The target is a resolvase/invertase-type recombinase catalytic domain-containing protein from Actinomycetes.

Target sequence: MSRLYLDEHKARGYIVVATEVADADVTSVRRDVMSLRMKGQSRIHFTKESDRRRRVILSELIRTGVRSHVYVSSAKHDEVARDECLSALIGDVSRLGVTHIVLERDDSIVKFDRRILFREIAAQGLGPSAIQYSHERSRDEPLLWISDAIAWSYGRGGEWRDRIDPLCTSIKVVP

Starting minibinder sequence: MRRYTAAEVDRIRADLEREFDALAAAGDSDGQSELLHRTHQRVANPRVWALILELYDRLAEQE

The predicted pose of the binder on its target:
């Protein structure tokens, strides 16, 4: 069984990354990610890192063996784009053996996320014990930093997209 | 998993709707969202889920 850790990035499209971590690996991967922080740094903000640090971080993430699913929408409106990405994600979740989805908390979008996730999970005929979802602040869940890094790298393109290829098990343009 | 009688489901649905409307009257849309989320977590029943979906749509229309 596994959990998804989800973040988004806006670049030349709307990008949602869901990083899959097996239940047995959650504690060890979280520890590994936290160890990548610089002295005095409380969390990793991938956008604020130097390119040298970014390369080190991505190399270490590959070593952890985590796998990520990328969803990309070109819809003009963020809510339409996010709906499309989350809908596709939930369509995949039953095949992935996922029991829990952790999303980065942004108070302005929690109500939106809850509606879309509930709608799509219900459409799969799943009960609350099958797939649960919650919103966590980035400072409280280091596993979200992985998805932040991958989403930024995907949106940046070039070298950065190449470097995350080993982490990405699927990339889907949606709808 | 846990099964509910038709009467229990009717009561849960009525209570949910009453609480949702009270929060709407108070202007507490975050509370409305929280109510629906927690009810989903507590109650695994198709008729309750159908109501939750209707109420999420109503909440979205308030904005």
């Amino acid at each position: 069984m596994s959990r998804l850790y989800l973040d988004e990035h806006k670049a030349r499209g709307y990008i949602v990354v869901a990083t899959e971590v097996a239940d047995a690996d959650v504690t060890s991967v979280r520890r590994d990610v936290m160890s990548l922080r610089m002295k005095g740094q409380s969390r990793i903000h991938f956008t604020k890192e130097s390119d040298r640090r970014r390369r080190v971080i991505l190399s270490e993430l590959i070593r952890t063996g985590v796998r990520s699913h990328v969803y990309v929408s070109s819809a003009k409106h963020d809510e339409v784009a996010r709906d499309e990405c989350l809908s596709a994600l939930i369509g995949d979740v039953s095949r992935l053996g996922v029991t829990h989805i952790v999303l980065e908390r942004d108070d302005s979008i929690v109500k939106f996320d809850r509606r879309i996730l509930f709608r799509e999970i219900a459409a799969q005929g799943l009960g609350p014990s099958a797939i649960q979802y919650s919103h966590e602040r980035s400072r409280d869940e280091p596993l979200l930093w992985i998805s932040d890094a991958i989403a930024w790298s995907y949106g940046r393109g070039g070298e950065w997209r190449d470097r995350i290829d080993p982490l990405c098990t699927s990339i889907k343009v949606v709808p | 998993m846990r099964r509910y009688t038709a009467a229990e489901v009717d009561r849960i649905r009525a209570d949910l709707e009453r609480e949702f409307d009270a929060l709407a009257a108070a202007g507490d849309s975050d509370g409305q969202s929280e109510l629906l989320h927690r009810t989903h977590q507590r109650v695994a029943n198709p008729r309750v889920w159908a109501l939750i979906l209707e109420l999420y749509d109503r909440l979205a229309e308030q904005e």

All structures and mutation effects here are computed predictions, not experimental measurements.

## p.Asp30Glu

The mutation p.Asp30Glu, in helix 2 of the binder, is predicted to be deleterious. Asp30 forms a salt bridge with target Lys111, and the longer glutamate keeps it while also resting against the lysine. The contacts do not explain the decline, though the shorter, less flexible acid may suit the spacing better.

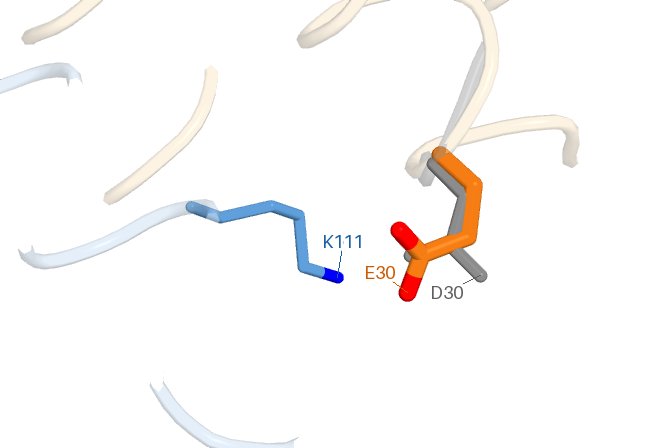
Close-up of p.Asp30Glu and target Lys111, with the old side chain in gray, the new one in orange and target residues in blue. The close-ups each come from a single predicted structure, whose polar contacts are dashed; the text counts only contacts that most of the models share.

## p.Glu63Arg

At the binder's C-terminus, p.Glu63Arg is predicted to be neutral. Glu63 lies against target Lys111 and pairs with its charge, whereas arginine pairs with target Glu79. Elsewhere, binder Ser29 reaches target Lys111 and binder Trp49 loses target Leu126. One charge partner plausibly compensates for the other, and the parent keeps Glu63.

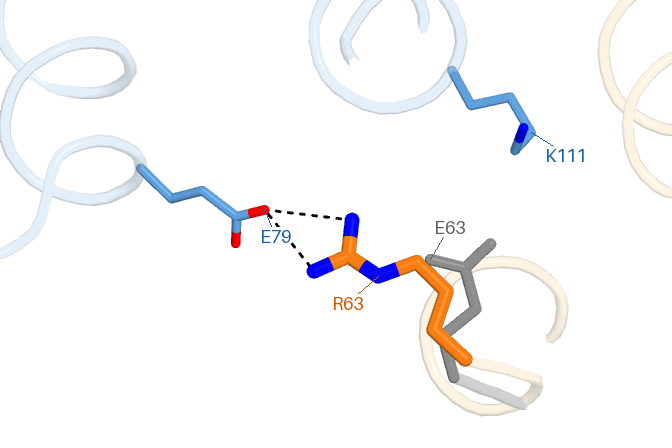
The site of p.Glu63Arg, with target Glu79 and Lys111.

## p.Ala60Glu

With p.Ala60Glu in helix 3, the binder is less likely to bind, by the model. Ala60 sits against target Arg115. Glutamate adds a salt bridge to that arginine, but binder Asp57 loses its own, and binder Trp49 loses target Leu126. The new acid appears to compete for an arginine that already has a partner.

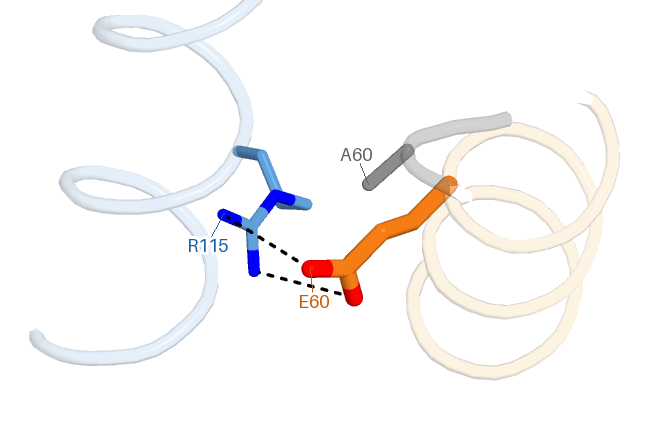
Binder p.Ala60Glu beside target Arg115.

## p.Asp30Tyr

The p.Asp30Tyr mutant, altered in helix 2, is predicted to bind less well than the parent. The salt bridge to target Lys111 disappears, and the uncharged ring only grazes target Val110 and Lys111. Together with the glutamate result, this suggests that the position favors a side chain that is both short and acidic.

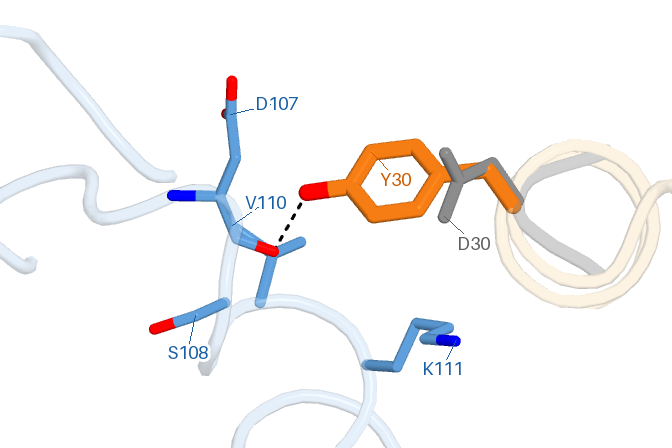
View of p.Asp30Tyr with target Asp107, Ser108, Val110 and Lys111.

## p.Ser33Asp

In helix 2, p.Ser33Asp is predicted to be strongly deleterious. Ser33 nestles against target Lys111 and hydrogen-bonds to target Arg114. An acid might seem suited to these basic neighbors, but the model cannot place the mutant on the target with confidence, so its contacts are unknown. The carboxylate may be too bulky for the space.

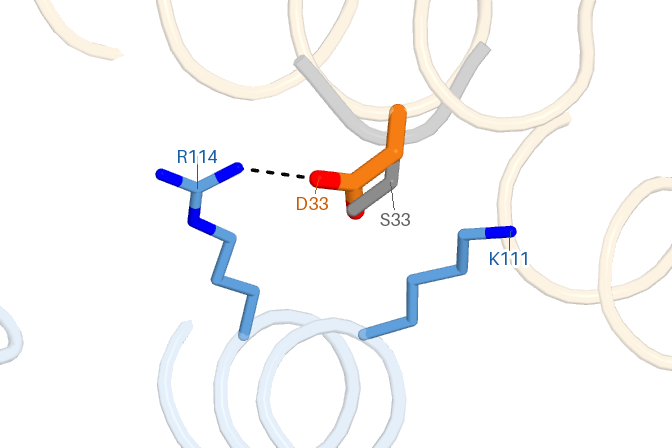
The p.Ser33Asp substitution with target Lys111 and Arg114.

## p.Trp49Gln

The model makes binding less likely with p.Trp49Gln, in helix 3. The tryptophan spans target Phe118, Leu126, Gly127 and Pro128, while glutamine touches only Phe118. A smaller, polar side chain probably cannot cover this nonpolar patch as the broad indole ring does.

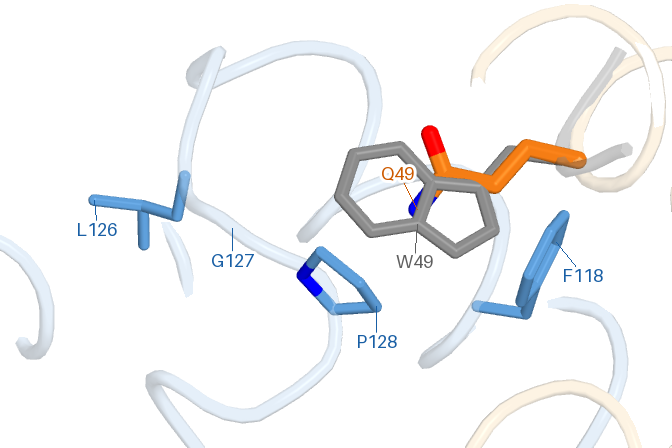
Close-up of p.Trp49Gln with target Phe118, Leu126, Gly127 and Pro128.

## p.Asp57Glu

Lengthening an acid in helix 3 through p.Asp57Glu is predicted to be beneficial. Both residues form a salt bridge with target Arg115. Elsewhere, binder Ser29 meets target Lys111, binder His40 gains a hydrogen bond to the backbone of target Pro128, and binder Trp49 loses target Leu126. The extra reach may let the helices settle more favorably while keeping the charge pair. This mutant becomes the parent.

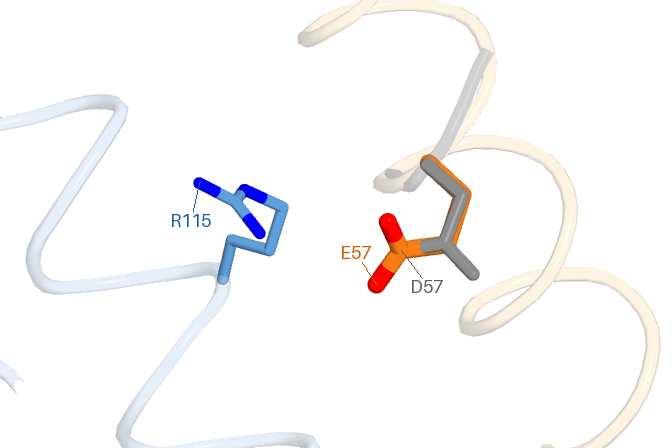
Binder p.Asp57Glu and target Arg115.

## p.Leu59Ile

A neutral effect is predicted for p.Leu59Ile, late in helix 3. Leucine only brushes target Lys111, and isoleucine makes fuller contact with it. The two hydrophobic residues seem interchangeable at this edge of the interface, and Leu59 stays.

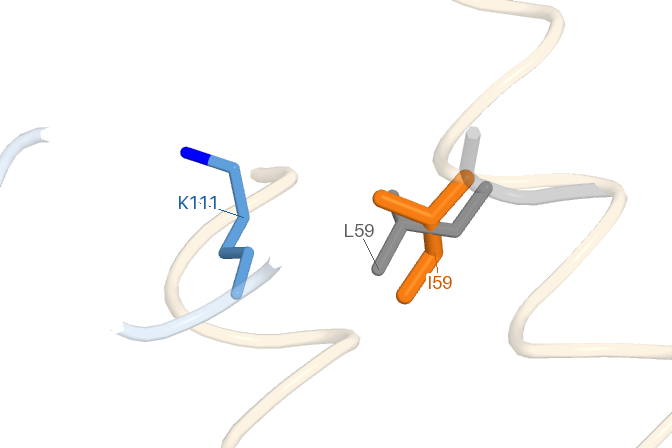
The site of p.Leu59Ile, with target Lys111.

## p.Tyr56Glu

The helix 3 mutant p.Tyr56Glu is much less likely to bind, by the model. Tyr56 lies against target Arg114, Arg115 and Phe118, of which glutamate retains only Arg115. Binder Glu57 loses its salt bridge, and the contacts that Ser29 and His40 gained with p.Asp57Glu vanish. A new hydrogen bond from binder Gln41 to the backbone of target Tyr133 does not compensate. The ring likely supplies a flat surface for the arginines and phenylalanine that an acid cannot.

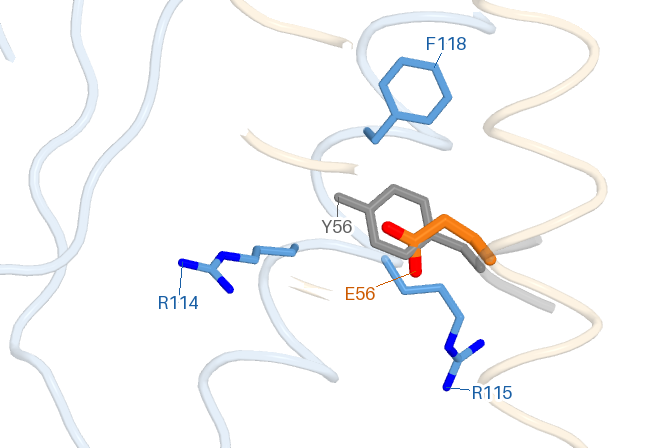
View of p.Tyr56Glu with target Arg114, Arg115 and Phe118.

## p.Ser29Gln

For p.Ser29Gln, in helix 2, the predicted effect is deleterious. Serine and glutamine both touch target Lys111, so the contacts offer no clear reason. The longer side chain may cost more to immobilize while adding no hydrogen bond.

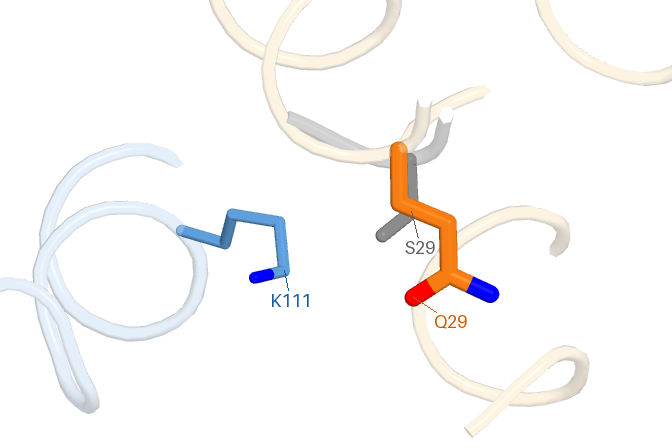
Binder p.Ser29Gln next to target Lys111.

## p.Ser33Thr

The p.Ser33Thr mutation is predicted to be highly deleterious. Threonine retains the hydroxyl that serine offers to target Arg114, yet the model finds no reliable arrangement of the complex. Its branching methyl may crowd the approach to target Lys111 or strain helix 2. As with aspartate, a modest increase in size seems poorly tolerated.

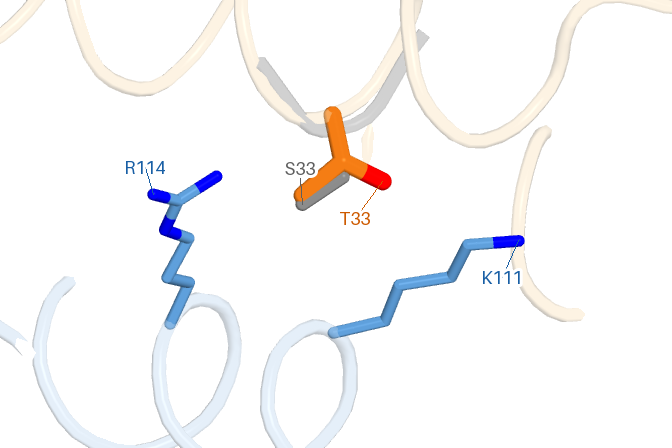
Close-up of p.Ser33Thr with target Lys111 and Arg114.

## p.Ser33Gly

Removing the side chain with p.Ser33Gly makes the binder far less likely to bind, by the model. Glycine has no hydroxyl for target Arg114 and hardly contacts it or Lys111. Binder Ser29 also loses target Lys111, and binder His40 loses its hydrogen bond to target Pro128. Glycine can destabilize a helix as well. Taken together, the substitutions suggest that position 33 needs both serine's small size and its hydroxyl.

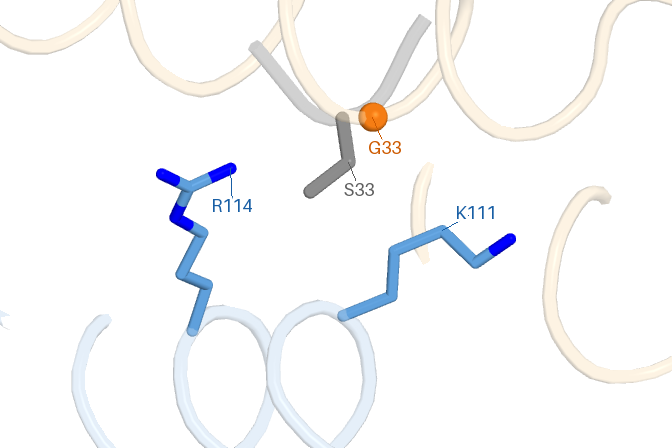
The p.Ser33Gly substitution with target Lys111 and Arg114.

## p.His37Tyr

In helix 2, p.His37Tyr is predicted to be beneficial. Histidine rests against target Arg114 and Tyr133. Tyrosine keeps these contacts and adds a hydrogen bond to the backbone of Tyr133, which lies in a strand. The longer aromatic side chain probably brings a polar group within reach of that backbone. The parent now carries Tyr37 and Glu57.

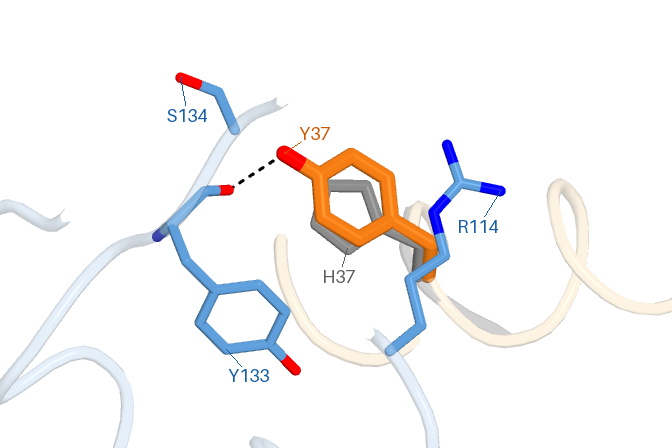
View of p.His37Tyr with target Arg114, Tyr133 and Ser134.

## p.Ala60Glu with Tyr37 and Glu57

On this parent, p.Ala60Glu is predicted to be strongly deleterious. Glu60 again adds a salt bridge to target Arg115, where alanine simply made contact, and binder Glu57 loses its own. Binder Ser29 also parts from target Lys111. Whichever acid occupies position 57, Glu60 appears to displace a more useful pairing.

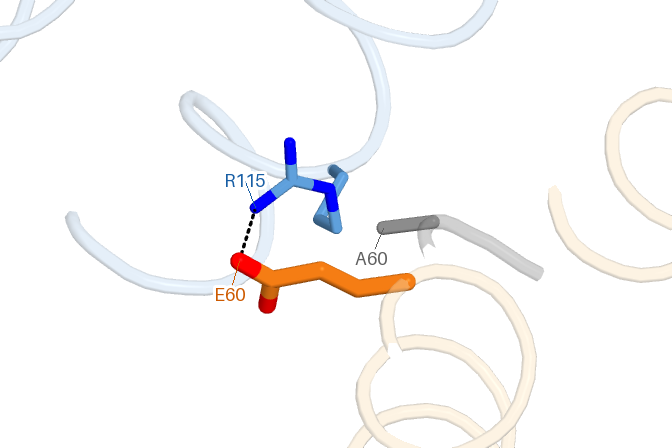
Binder p.Ala60Glu beside target Arg115.

## p.Tyr56Glu with Tyr37 and Glu57

Made on the same parent, p.Tyr56Glu is less likely to bind, by the model. Glutamate again keeps target Arg115 but gives up Arg114 and Phe118. Binder Ser29 loses target Lys111, and binder His40 loses all contact with target Tyr133. The Glu57 salt bridge survives this time, which may explain the milder decline and points to the missing ring as the shared problem.

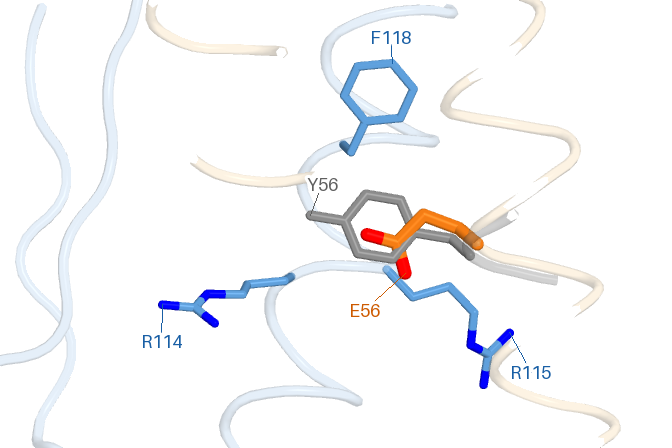
The site of p.Tyr56Glu, with target Arg114, Arg115 and Phe118.

## p.Glu57Leu

A deleterious effect is predicted for p.Glu57Leu, in helix 3. Leucine cannot form the salt bridge with target Arg115 and scarcely reaches it. Since glutamate fares better than both aspartate and leucine, the position seems to reward negative charge and length together.

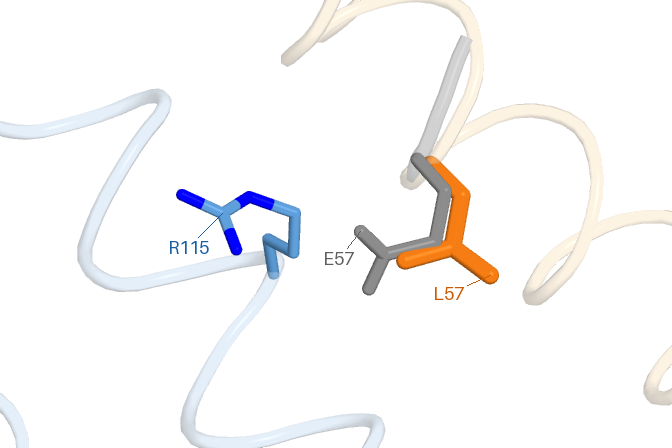
Close-up of p.Glu57Leu and target Arg115.

## p.His40Asn

The helix 2 mutant p.His40Asn is more likely to bind, by the model. His40 touches target Phe118 and Tyr133 and hydrogen-bonds to the latter, whereas asparagine keeps only the Phe118 contact. These losses do not account for the gain, although a smaller residue might ease crowding near binder Tyr37. The mutation is carried forward.

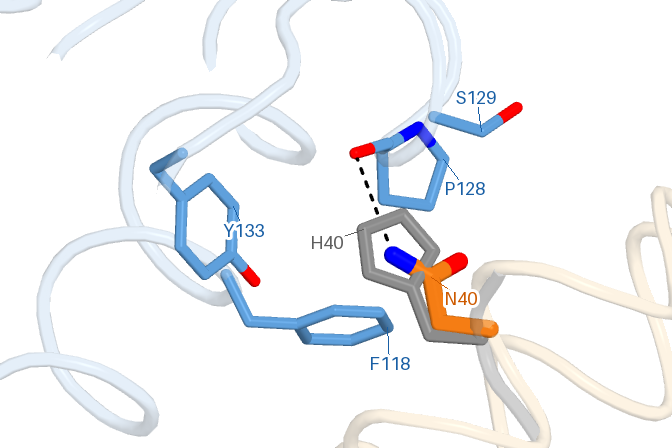
View of p.His40Asn with target Phe118, Pro128, Ser129 and Tyr133.

## Final design

The best design combines p.His37Tyr, p.His40Asn and p.Asp57Glu. It is much more likely to bind than the starting design, by the model, and its interface is predicted with confidence.

Final sequence: MRRYTAAEVDRIRADLEREFDALAAAGDSDGQSELLYRTNQRVANPRVWALILELYERLAEQE

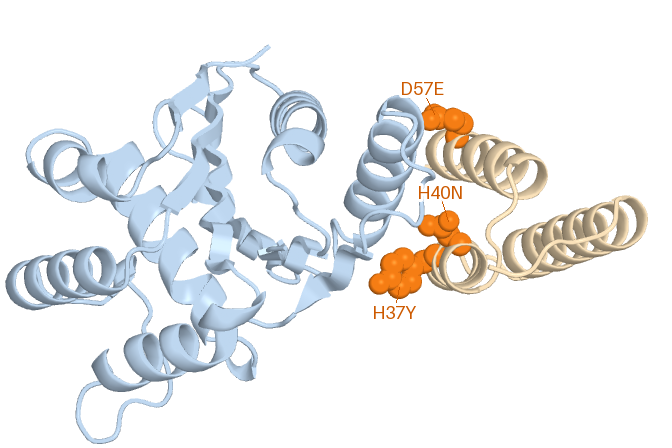
The whole final complex, with the target in pale blue, the binder in pale orange and the side chains that differ from the start as orange spheres.

## What the target wants

The predictions favor a binder that meets the target's helical Lys111, Arg114 and Arg115 with precisely placed acids. Binder Asp30 pairs with Lys111, and the longer Glu57 with Arg115. Binder Glu34 pairs with Arg114, though it was never varied. Binder position 33 is especially sensitive and favors serine, which is small and can hydrogen-bond to Arg114.

Aromatic binder residues carry much of the rest. Tyr56 covers target Arg114, Arg115 and Phe118, Trp49 extends from Phe118 to the Gly127–Pro128 loop, and Tyr37 reaches the backbone of target Tyr133. Binder Ile52 and Leu53, also untested, add hydrophobic contact with Phe118. Asparagine is preferred to histidine at binder position 40, while positions 59 and 63 tolerate the changes tried.

The predictions argue against enlarging binder Ser29 or Asp30, replacing Ser33, removing the charge at position 57, or trading the rings at 49 and 56 for polar side chains. They also favor keeping Ala60, because an extra acid there competes for target Arg115, however inviting this basic surface looks.